The target is hydrogenase-1 operon protein HyaF, from Alphaproteobacteria.

Target sequence: MSHKIFEAPPSDPKGLTTGLADAVIPEIASLLDDLIENGNEGAIDLRSLPMTDADRDALREKLGTGEVRATLEVAGTSTIEETAIRGVWWIRHEAGDGQIANEQIAITLLPDILRTHPDDLPQGRARLEELLNPSEPEETDL

Starting nanobody, numbered sequentially along the chain: DVQLQESGGGLVQAGGSLRLSCAASGSISSFYIVGWWRQAPGKEREFVARILKDGSTLLADSVKGRFTISIDSAENTLALQMNRLKPEDTAVYYCFAVDKDYYWGQGTQVTVSS

The two are predicted to dock like this:
Amino acid sequence: MSHKIFEAPPSDPKGLTTGLADAVIPEIASLLDDLIENGNEGAIDLRSLPMTDADRDALREKLGTGEVRATLEVAGTSTIEETAIRGVWWIRHEAGDGQIANEQIAITLLPDILRTHPDDLPQGRARLEELLNPSEPEETDL
Amino acid sequence: DVQLQESGGGLVQAGGSLRLSCAASGSISSFYIVGWWRQAPGKEREFVARILKDGSTLLADSVKGRFTISIDSAENTLALQMNRLKPEDTAVYYCFAVDKDYYWGQGTQVTVSS
């Protein structure tokens, strides 16, 4: 059933939908084709586009929600959300002061930010060793 | 490779009119979207108006009734007719266009004195 029920529009102090959400879809399709055909990953920098907040919301609605959502709390907050379109991800990074440092649509099998950095592996192994060979906890100073 | 160049900005008294033009190196009627954004000093960029490829137009509420957007296919230009200008219309006006890629002009200053 088509959805034709009128609803009051949300308050939108940040602008109108301009049609940009629809215009972004062909570029996403082209980047996804390139990933499929050539293995090339791509991205669309949303902060460089002429998007209102309403356009951003419309694009998010069009792309939908997939199965994966991740949050990284490292010097700010990064959210990584799979869209309903496999290979298409919404990534947003807020700096420690809450300013948005980056926002993009990534076209990839898996966003690299989700990978464990190889340089962290030796430290991980060392911490695991503490579980294998536990020692008495040091007394905590108050 | 598309280049956009704005012209027609300047200083005008409140209540006056200006007409901005945006020349494109490619066919302006071929874009999905062409339009105008503006940025006042110390403020974020603000949507002004756009035309879709099917010819439909949209203007921001703050300029509706005062501004008109059009394409001149013979001159291959996008125009913004600005009437009954107010001091709050003072800004740098940017032309933009969208096809598979996204293009911005360098901007033209509009100053409306009270």
């Amino acid at each position: 059933m088509s959805h034709k029920i009128f609803e009051a529009p949300p308050s939108d102090p940040k602008g109108l939908t301009t049609g940009l959400a629809d215009a972004v879809i062909p570029e996403i399709a082209s980047l996804l084709d390139d990933l499929i055909e050539n293995g090339n990953e791509g991205a669309i920098d949303l902060r460089s586009l002429p998007m209102t907040d309403a356009d951003r919301d419309a694009l998010r609605e069009k792309l939908g929600t997939g199965e994966v959502r991740a949050t990284l709390e490292v010097a700010g907050t990064s959210t990584i959300e799979e869209t309903a379109i496999r290979g298409v991800w919404w990534i947003r990074h807020e700096a420690g002061d809450g300013q948005i440092a980056n926002e993009q649509i990534a076209i990839t099998l898996l966003p690299d930010i989700l990978r464990t950095h190889p340089d962290d592996l030796p430290q991980g192994r060392a911490r695991l060793e503490e579980l294998l060979n536990p020692s008495e906890p040091e007394e905590t100073d108050l | 490779d598309v280049q956009l160049q704005e012209s027609g900005g300047g200083l005008v008294q409140a209540g006056g009119s200006l007409r901005l033009s945006c020349a494109a190196s490619g066919s302006i009627s071929s874009f999905y979207i062409v339009g105008w954004w503006r940025q006042a000093p110390g403020k974020e960029r603000e949507f002004v108006a756009r035309i879709l490829k099917d010819g439909s137009t949209l203007l921001a509420d703050s300029v509706k009734g005062r501004f008109t957007i059009s394409i001149d296919s013979a001159e291959n230009t996008l125009a913004l007719q600005m009437n009954r200008l107010k001091p709050e219309d003072t800004a740098v006006y940017y032309c933009f266009a969208v096809d598979k890629d996204y293009y911005w002009g360098q901007g033209t200053q509009v100053t409306v004195s009270s």

All structures and outcomes here are model predictions, untested by experiment.

Round 1. Is the I33P variant predicted to bind the target more or less avidly than the starting design?

Result: Far less avidly. The binder's I33, in CDR1, rests against target G19 and L20, and with proline the model finds no reliable binding arrangement. Proline probably offers less hydrophobic reach and constrains the backbone. The starting design remains the current lead.

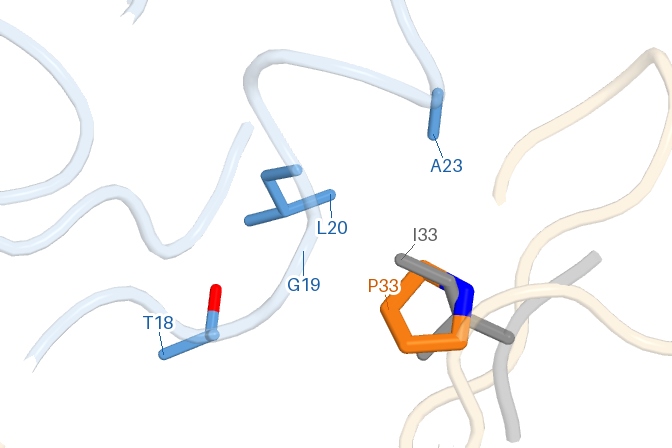
I33P is shown near target T18, G19, L20 and A23, with the old side chain gray, the new one orange and target residues blue. These views use one predicted model apiece and draw its polar contacts as dashes; the text counts only contacts that most of the models share.

Round 2. For predicted binding, is K53R+L58D better than, worse than or the same as the current lead?

Result: Much worse, with no dependable placement on the target. In the binder's CDR2, K53 has no consistent target contact, while L58 leans on target L16. A charged aspartate plausibly suits that leucine poorly, though the two changes cannot be separated. Neither is kept.

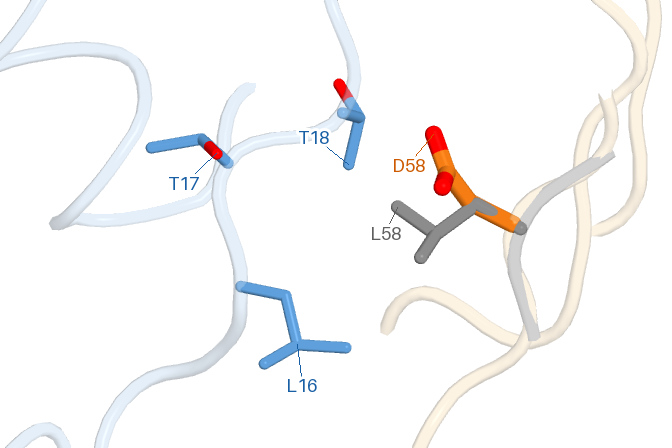
L58D is laid onto the earlier pose beside target L16, T17 and T18.

Round 3. Is L59W+Y102N expected to enhance or reduce affinity?

Result: It is expected to reduce it greatly. The binder's L59 in CDR2 only grazes target L16, but its Y102 in CDR3 hydrogen-bonds to target E27 and lies against E27 and L49. The variant cannot be placed with confidence. Asparagine may be too short to do tyrosine's job, or the bulky tryptophan may interfere. Both are dropped.

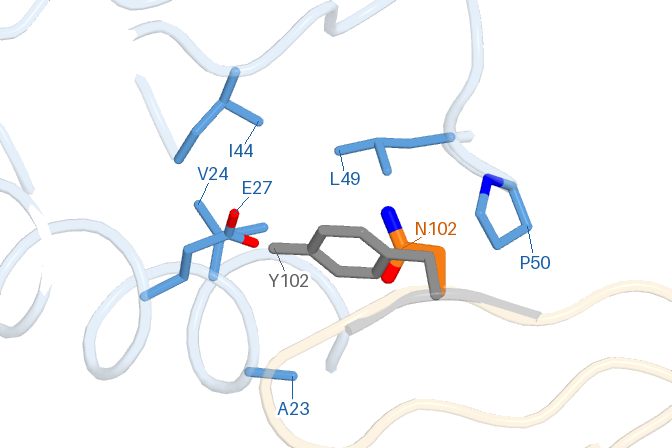
Y102N is laid onto the earlier pose near target A23, V24, E27, I44, L49 and P50.

Round 4. Is it true, as a colleague thinks, that Y32Q+Y102H is predicted to bind more poorly than the current lead?

Result: No, it is predicted to bind far more strongly. In the binder's CDR1, Y32 only brushes target A23, whereas Q32 settles against A23 and P26. Binder H102 keeps the hydrogen bond to target E27, adds one to S48, and sits against S48 and L49. Elsewhere, binder L58 gains target T18, and binder V98 trades target L20 for P50.

Histidine's compact ring can both donate and accept hydrogen bonds, which may suit this polar spot, but the credit belongs to the pair. This variant becomes the current lead.

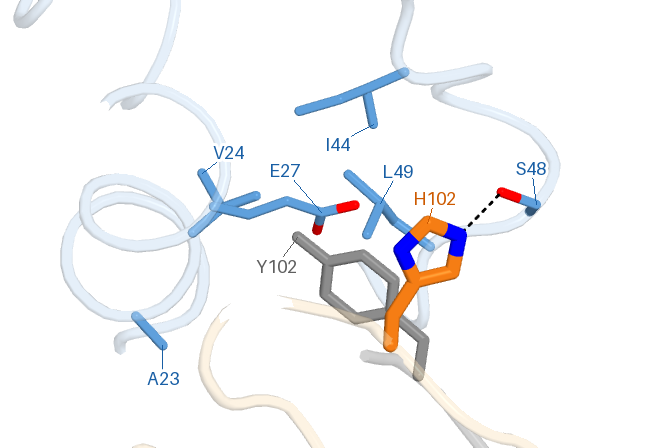
Y102H is shown with target A23, V24, E27, I44, S48 and L49.

Round 5. How would you characterise the modelled impact of Q32I+F96W on the bound state?

Result: It is strongly destabilised, and the binder sits differently. Binder I32 has no lasting contact where Q32 meets target A23 and P26. In CDR3, F96 lies against target P50, but W96 meets T18 instead. Either change could drive the shift, and neither is kept.

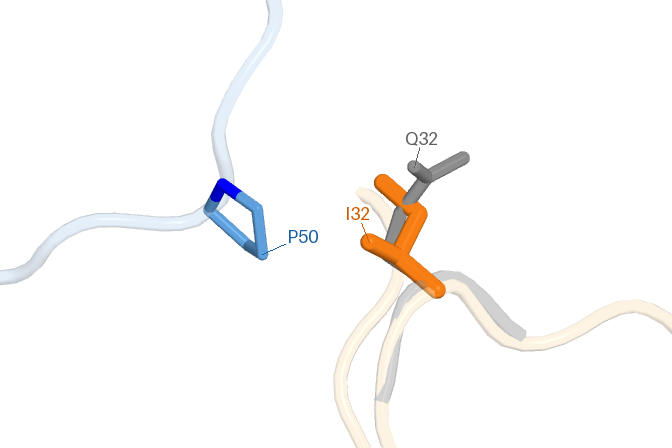
Q32I is shown with target P50, the old binder laid onto the new pose.

Round 6. Should we predict that I33F+L58F binds more or less avidly than the current lead?

Result: Far less avidly. In the current lead, binder I33 touches target L20 and A23, and binder L58 touches target L16 and T18. With both made aromatic, no trustworthy pose emerges. The side chains are still hydrophobic, so size or shape is the likelier problem. The pair is discarded.

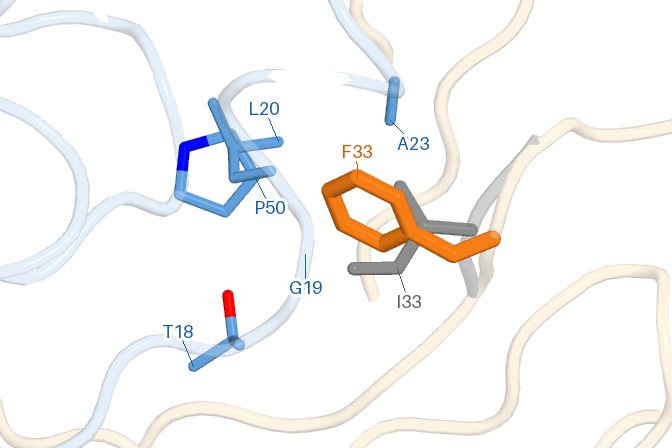
I33F is laid onto the earlier pose near target T18, G19, L20, A23 and P50.

Round 7. Is R50F+V98W modelled as a better, worse or equal binder compared with the current lead?

Result: Much worse, and its position on the target is uncertain. The binder's R50, in CDR2, lies against target T18 and hydrogen-bonds to its backbone, a bond that a phenylalanine side chain cannot make. Tryptophan may also crowd the spot where binder V98, in CDR3, meets target P50. The current lead stands.

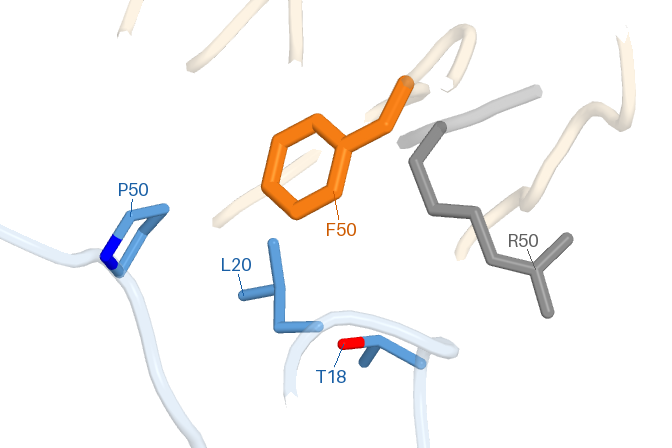
R50F is shown with target T18, L20 and P50.

Round 8. Would you expect L52E to be affinity-enhancing or affinity-reducing?

Result: It is expected to be sharply reducing. At this CDR2 position, leucine and glutamate both just skim target T18 and G19. The differences lie elsewhere: binder F96 gains target L49, but framework residue W37 loses target M51 and T52, and binder R50 no longer nestles against target T18. The leucine may help position its neighbours, and it stays.

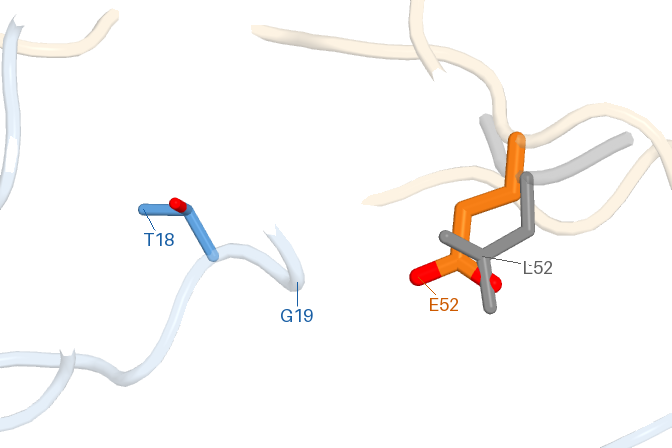
L52E is shown beside target T18 and G19.

Round 9. Is a colleague correct that L52N is predicted to bind more poorly than the current lead?

Result: Yes, far more poorly. Binder N52 loses even the light touch on target T18 and G19. Binder I33 gains target G19 and binder F96 gains target L20 and L49, but the binder's W37 and R50 suffer the same losses as in round 8. Since asparagine is neutral, losing the hydrophobic leucine seems a better explanation for both rounds than charge. The change is dropped.

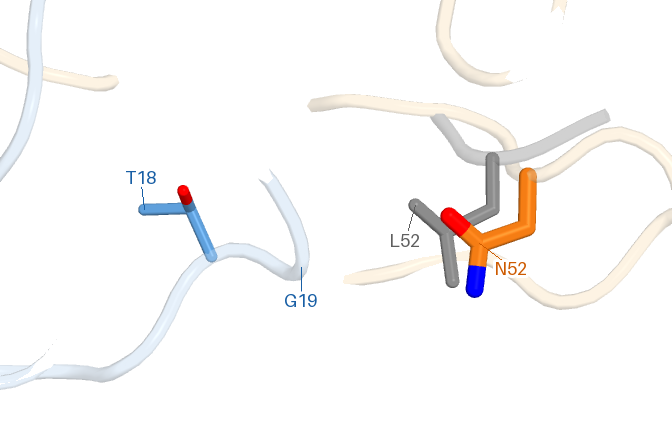
L52N is shown beside target T18 and G19.

Round 10. What is the computed impact of I33N on the bound state?

Result: It is greatly destabilised, and no convincing complex forms in the model. Asparagine is close to isoleucine in size, but puts a polar amide against the nonpolar target residues L20 and A23. Together with round 1, this suggests that the position needs an isoleucine-like hydrophobic surface. Binder I33 is retained.

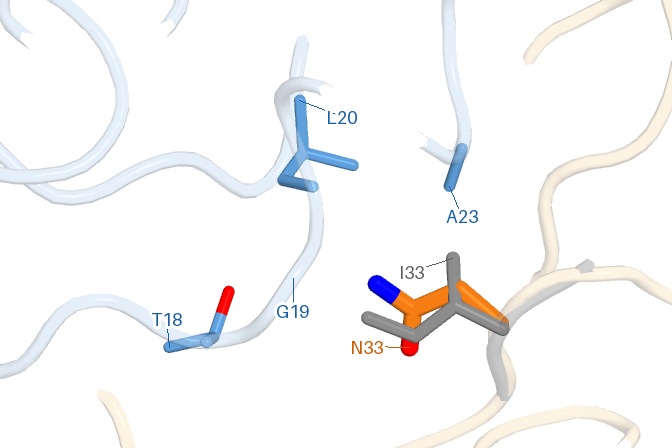
I33N is laid onto the earlier pose near target T18, G19, L20 and A23.

Round 11. Does the model have L58F binding more or less avidly than the current lead?

Result: Far less avidly. Binder L58 fits against target L16 and T18, and a flat, rigid ring apparently cannot take its place, as no reliable pose is found. This change alone could account for round 6, which therefore says little about I33F. The leucine stays.

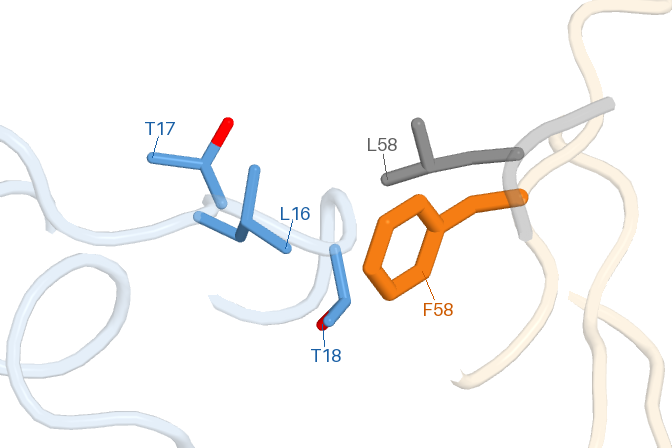
L58F is shown with target L16, T17 and T18.

Round 12. Is predicted binding better, worse or the same with R50K+D101T, compared with the current lead?

Result: Much worse, with no secure placement. Lysine keeps the charge of binder R50 but lacks its guanidinium group, which may be needed to bond with the backbone of target T18. In the binder's CDR3, D101T removes a negative charge near target E27. That looks helpful in principle, but the pairing hides its own effect. Neither is kept.

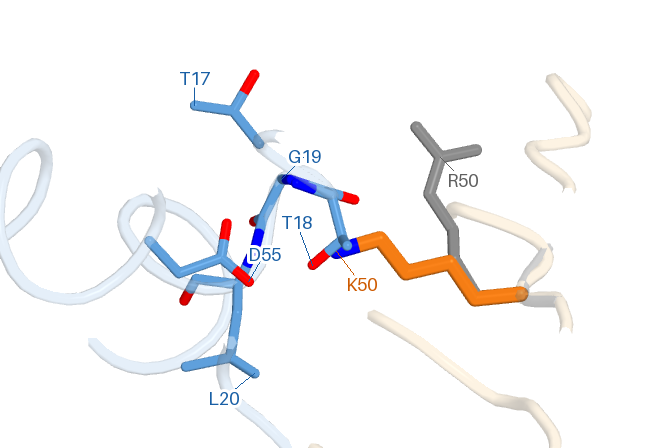
R50K is laid onto the earlier pose near target T17, T18, G19, L20 and D55.

Round 13. Is K100V expected to raise or lower affinity?

Result: It is expected to lower it greatly. The binder's K100, in CDR3, touches target S30. Valine keeps that contact and adds target P26, while binder V98 gains target A23, so the contacts do not explain the loss. One possibility is that lysine's positive charge is useful near the acidic target E27. The lysine is kept.

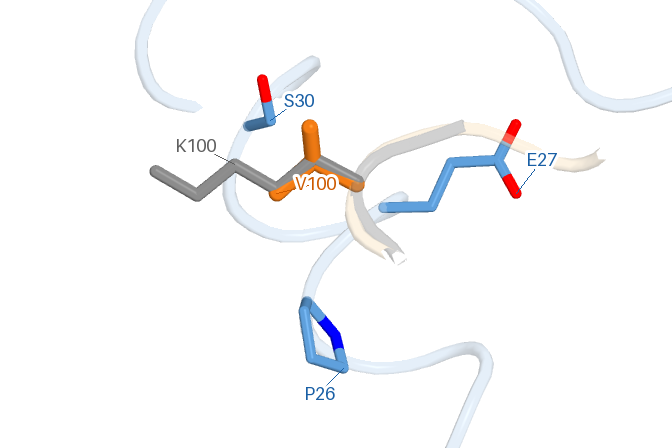
K100V is shown with target P26, E27 and S30.

Round 14. A colleague thinks R50Q+F96D is predicted to bind more poorly than the current lead. Is that so?

Result: Yes, by a wide margin, and the model cannot settle on a pose. Glutamine is shorter than binder R50 and may not reach the backbone of target T18. Aspartate puts a charge where the ring of binder F96 covers the nonpolar target P50. Either could be costly, and both are set aside.

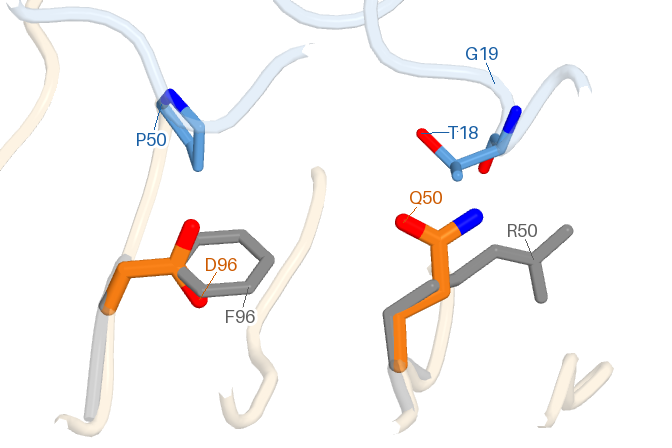
R50Q+F96D is laid onto the earlier pose near target T18, G19 and P50.

Round 15. How does F96W affect the modelled bound state?

Result: It is heavily destabilised, with no credible binding arrangement. Aromatic rings often stack well on proline, but tryptophan is probably too large for the space that binder F96 fills against target P50. This change could explain round 5 without any contribution from Q32I. The phenylalanine stays.

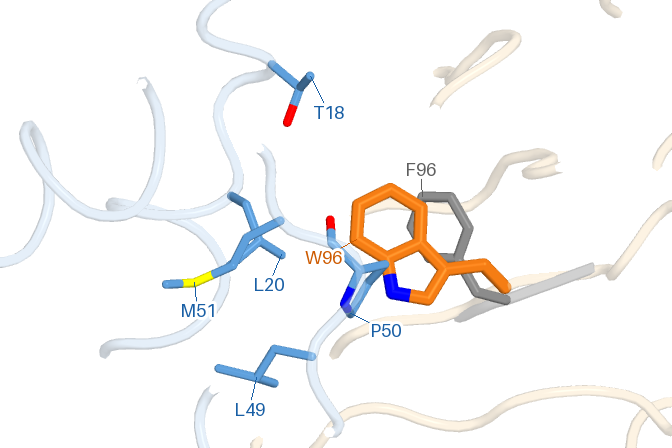
F96W is laid onto the earlier pose near target T18, L20, L49, P50 and M51.

Round 16. Is L58Y+H102K predicted to bind more or less avidly than the current lead?

Result: Far less avidly, and its placement is unresolved. Tyrosine again puts a ring where binder L58 meets target L16 and T18, echoing round 11. Lysine could pair with target E27, but may not reproduce the way binder H102 bridges E27 and S48. Its own effect is unknown, and neither change is kept.

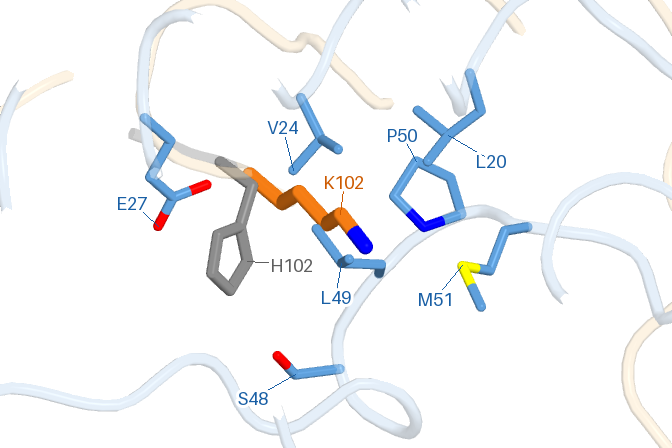
H102K is laid onto the earlier pose near target L20, V24, E27, S48, L49, P50 and M51.

Round 17. For predicted binding, is D101G better than, worse than or the same as the current lead?

Result: Better. Binder D101 holds a negative charge close to target E27, whereas glycine is uncharged and only brushes it. Binder V98 gains target A23, and binder I33 loses target L20. Relief of repulsion is the likely benefit, although glycine's flexibility may also help the loop settle. This variant becomes the current lead.

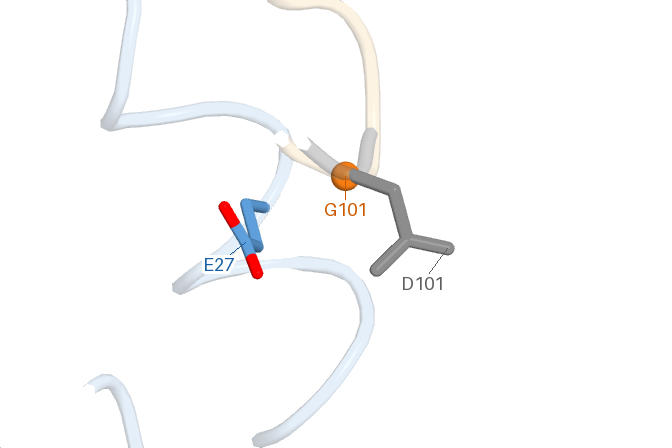
D101G is shown beside target E27.

The best design overall carries Y32Q+Y102H+D101G. It is predicted to bind far better than the starting design, and its interface is modelled with confidence.

Final sequence: DVQLQESGGGLVQAGGSLRLSCAASGSISSFQIVGWWRQAPGKEREFVARILKDGSTLLADSVKGRFTISIDSAENTLALQMNRLKPEDTAVYYCFAVDKGHYWGQGTQVTVSS

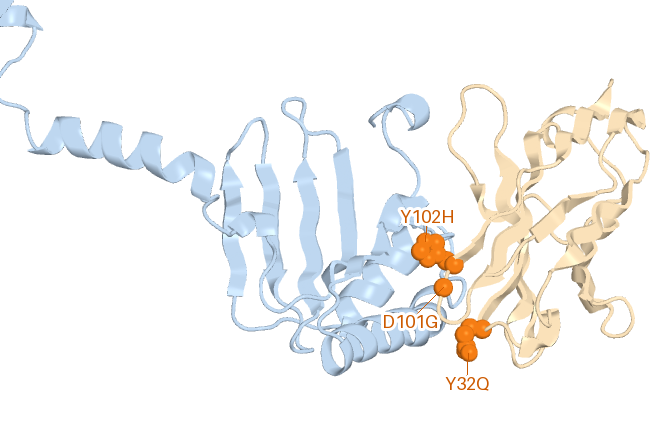
The final complex has the target in pale blue, the binder in pale orange and the side chains that differ from the start as orange spheres.

For this target, the predictions favor a closely fitted hydrophobic surface supported by hydrogen bonds. Target P50 is cradled by the binder's aromatic W37, F96 and W104 and its small V98, with W37 also covering target M51 and T52. Binder W104 hydrogen-bonds to the backbone of target S48, and binder R45 to that of target R47 and L49. At the target's L16 to T18 loop, the preferred binder residues are leucine at 58, phenylalanine at 47 and arginine at 50 for the backbone bond, with leucine at 52 in apparent support.

Along the target helix from A23 to S30, the predictions favor a binder with isoleucine at 33, lysine at 100 and uncharged glycine at 101. They also favor glutamine at 32, against target A23 and P26, paired with histidine at 102, which bonds to target E27 and S48.

On the binder, they argue against proline or asparagine at 33, polar residues at 52, an aromatic ring at 58, tryptophan at 96, valine at 100 and a negative charge facing target E27. Every variant that replaces binder R50 also fares badly, though always alongside another change.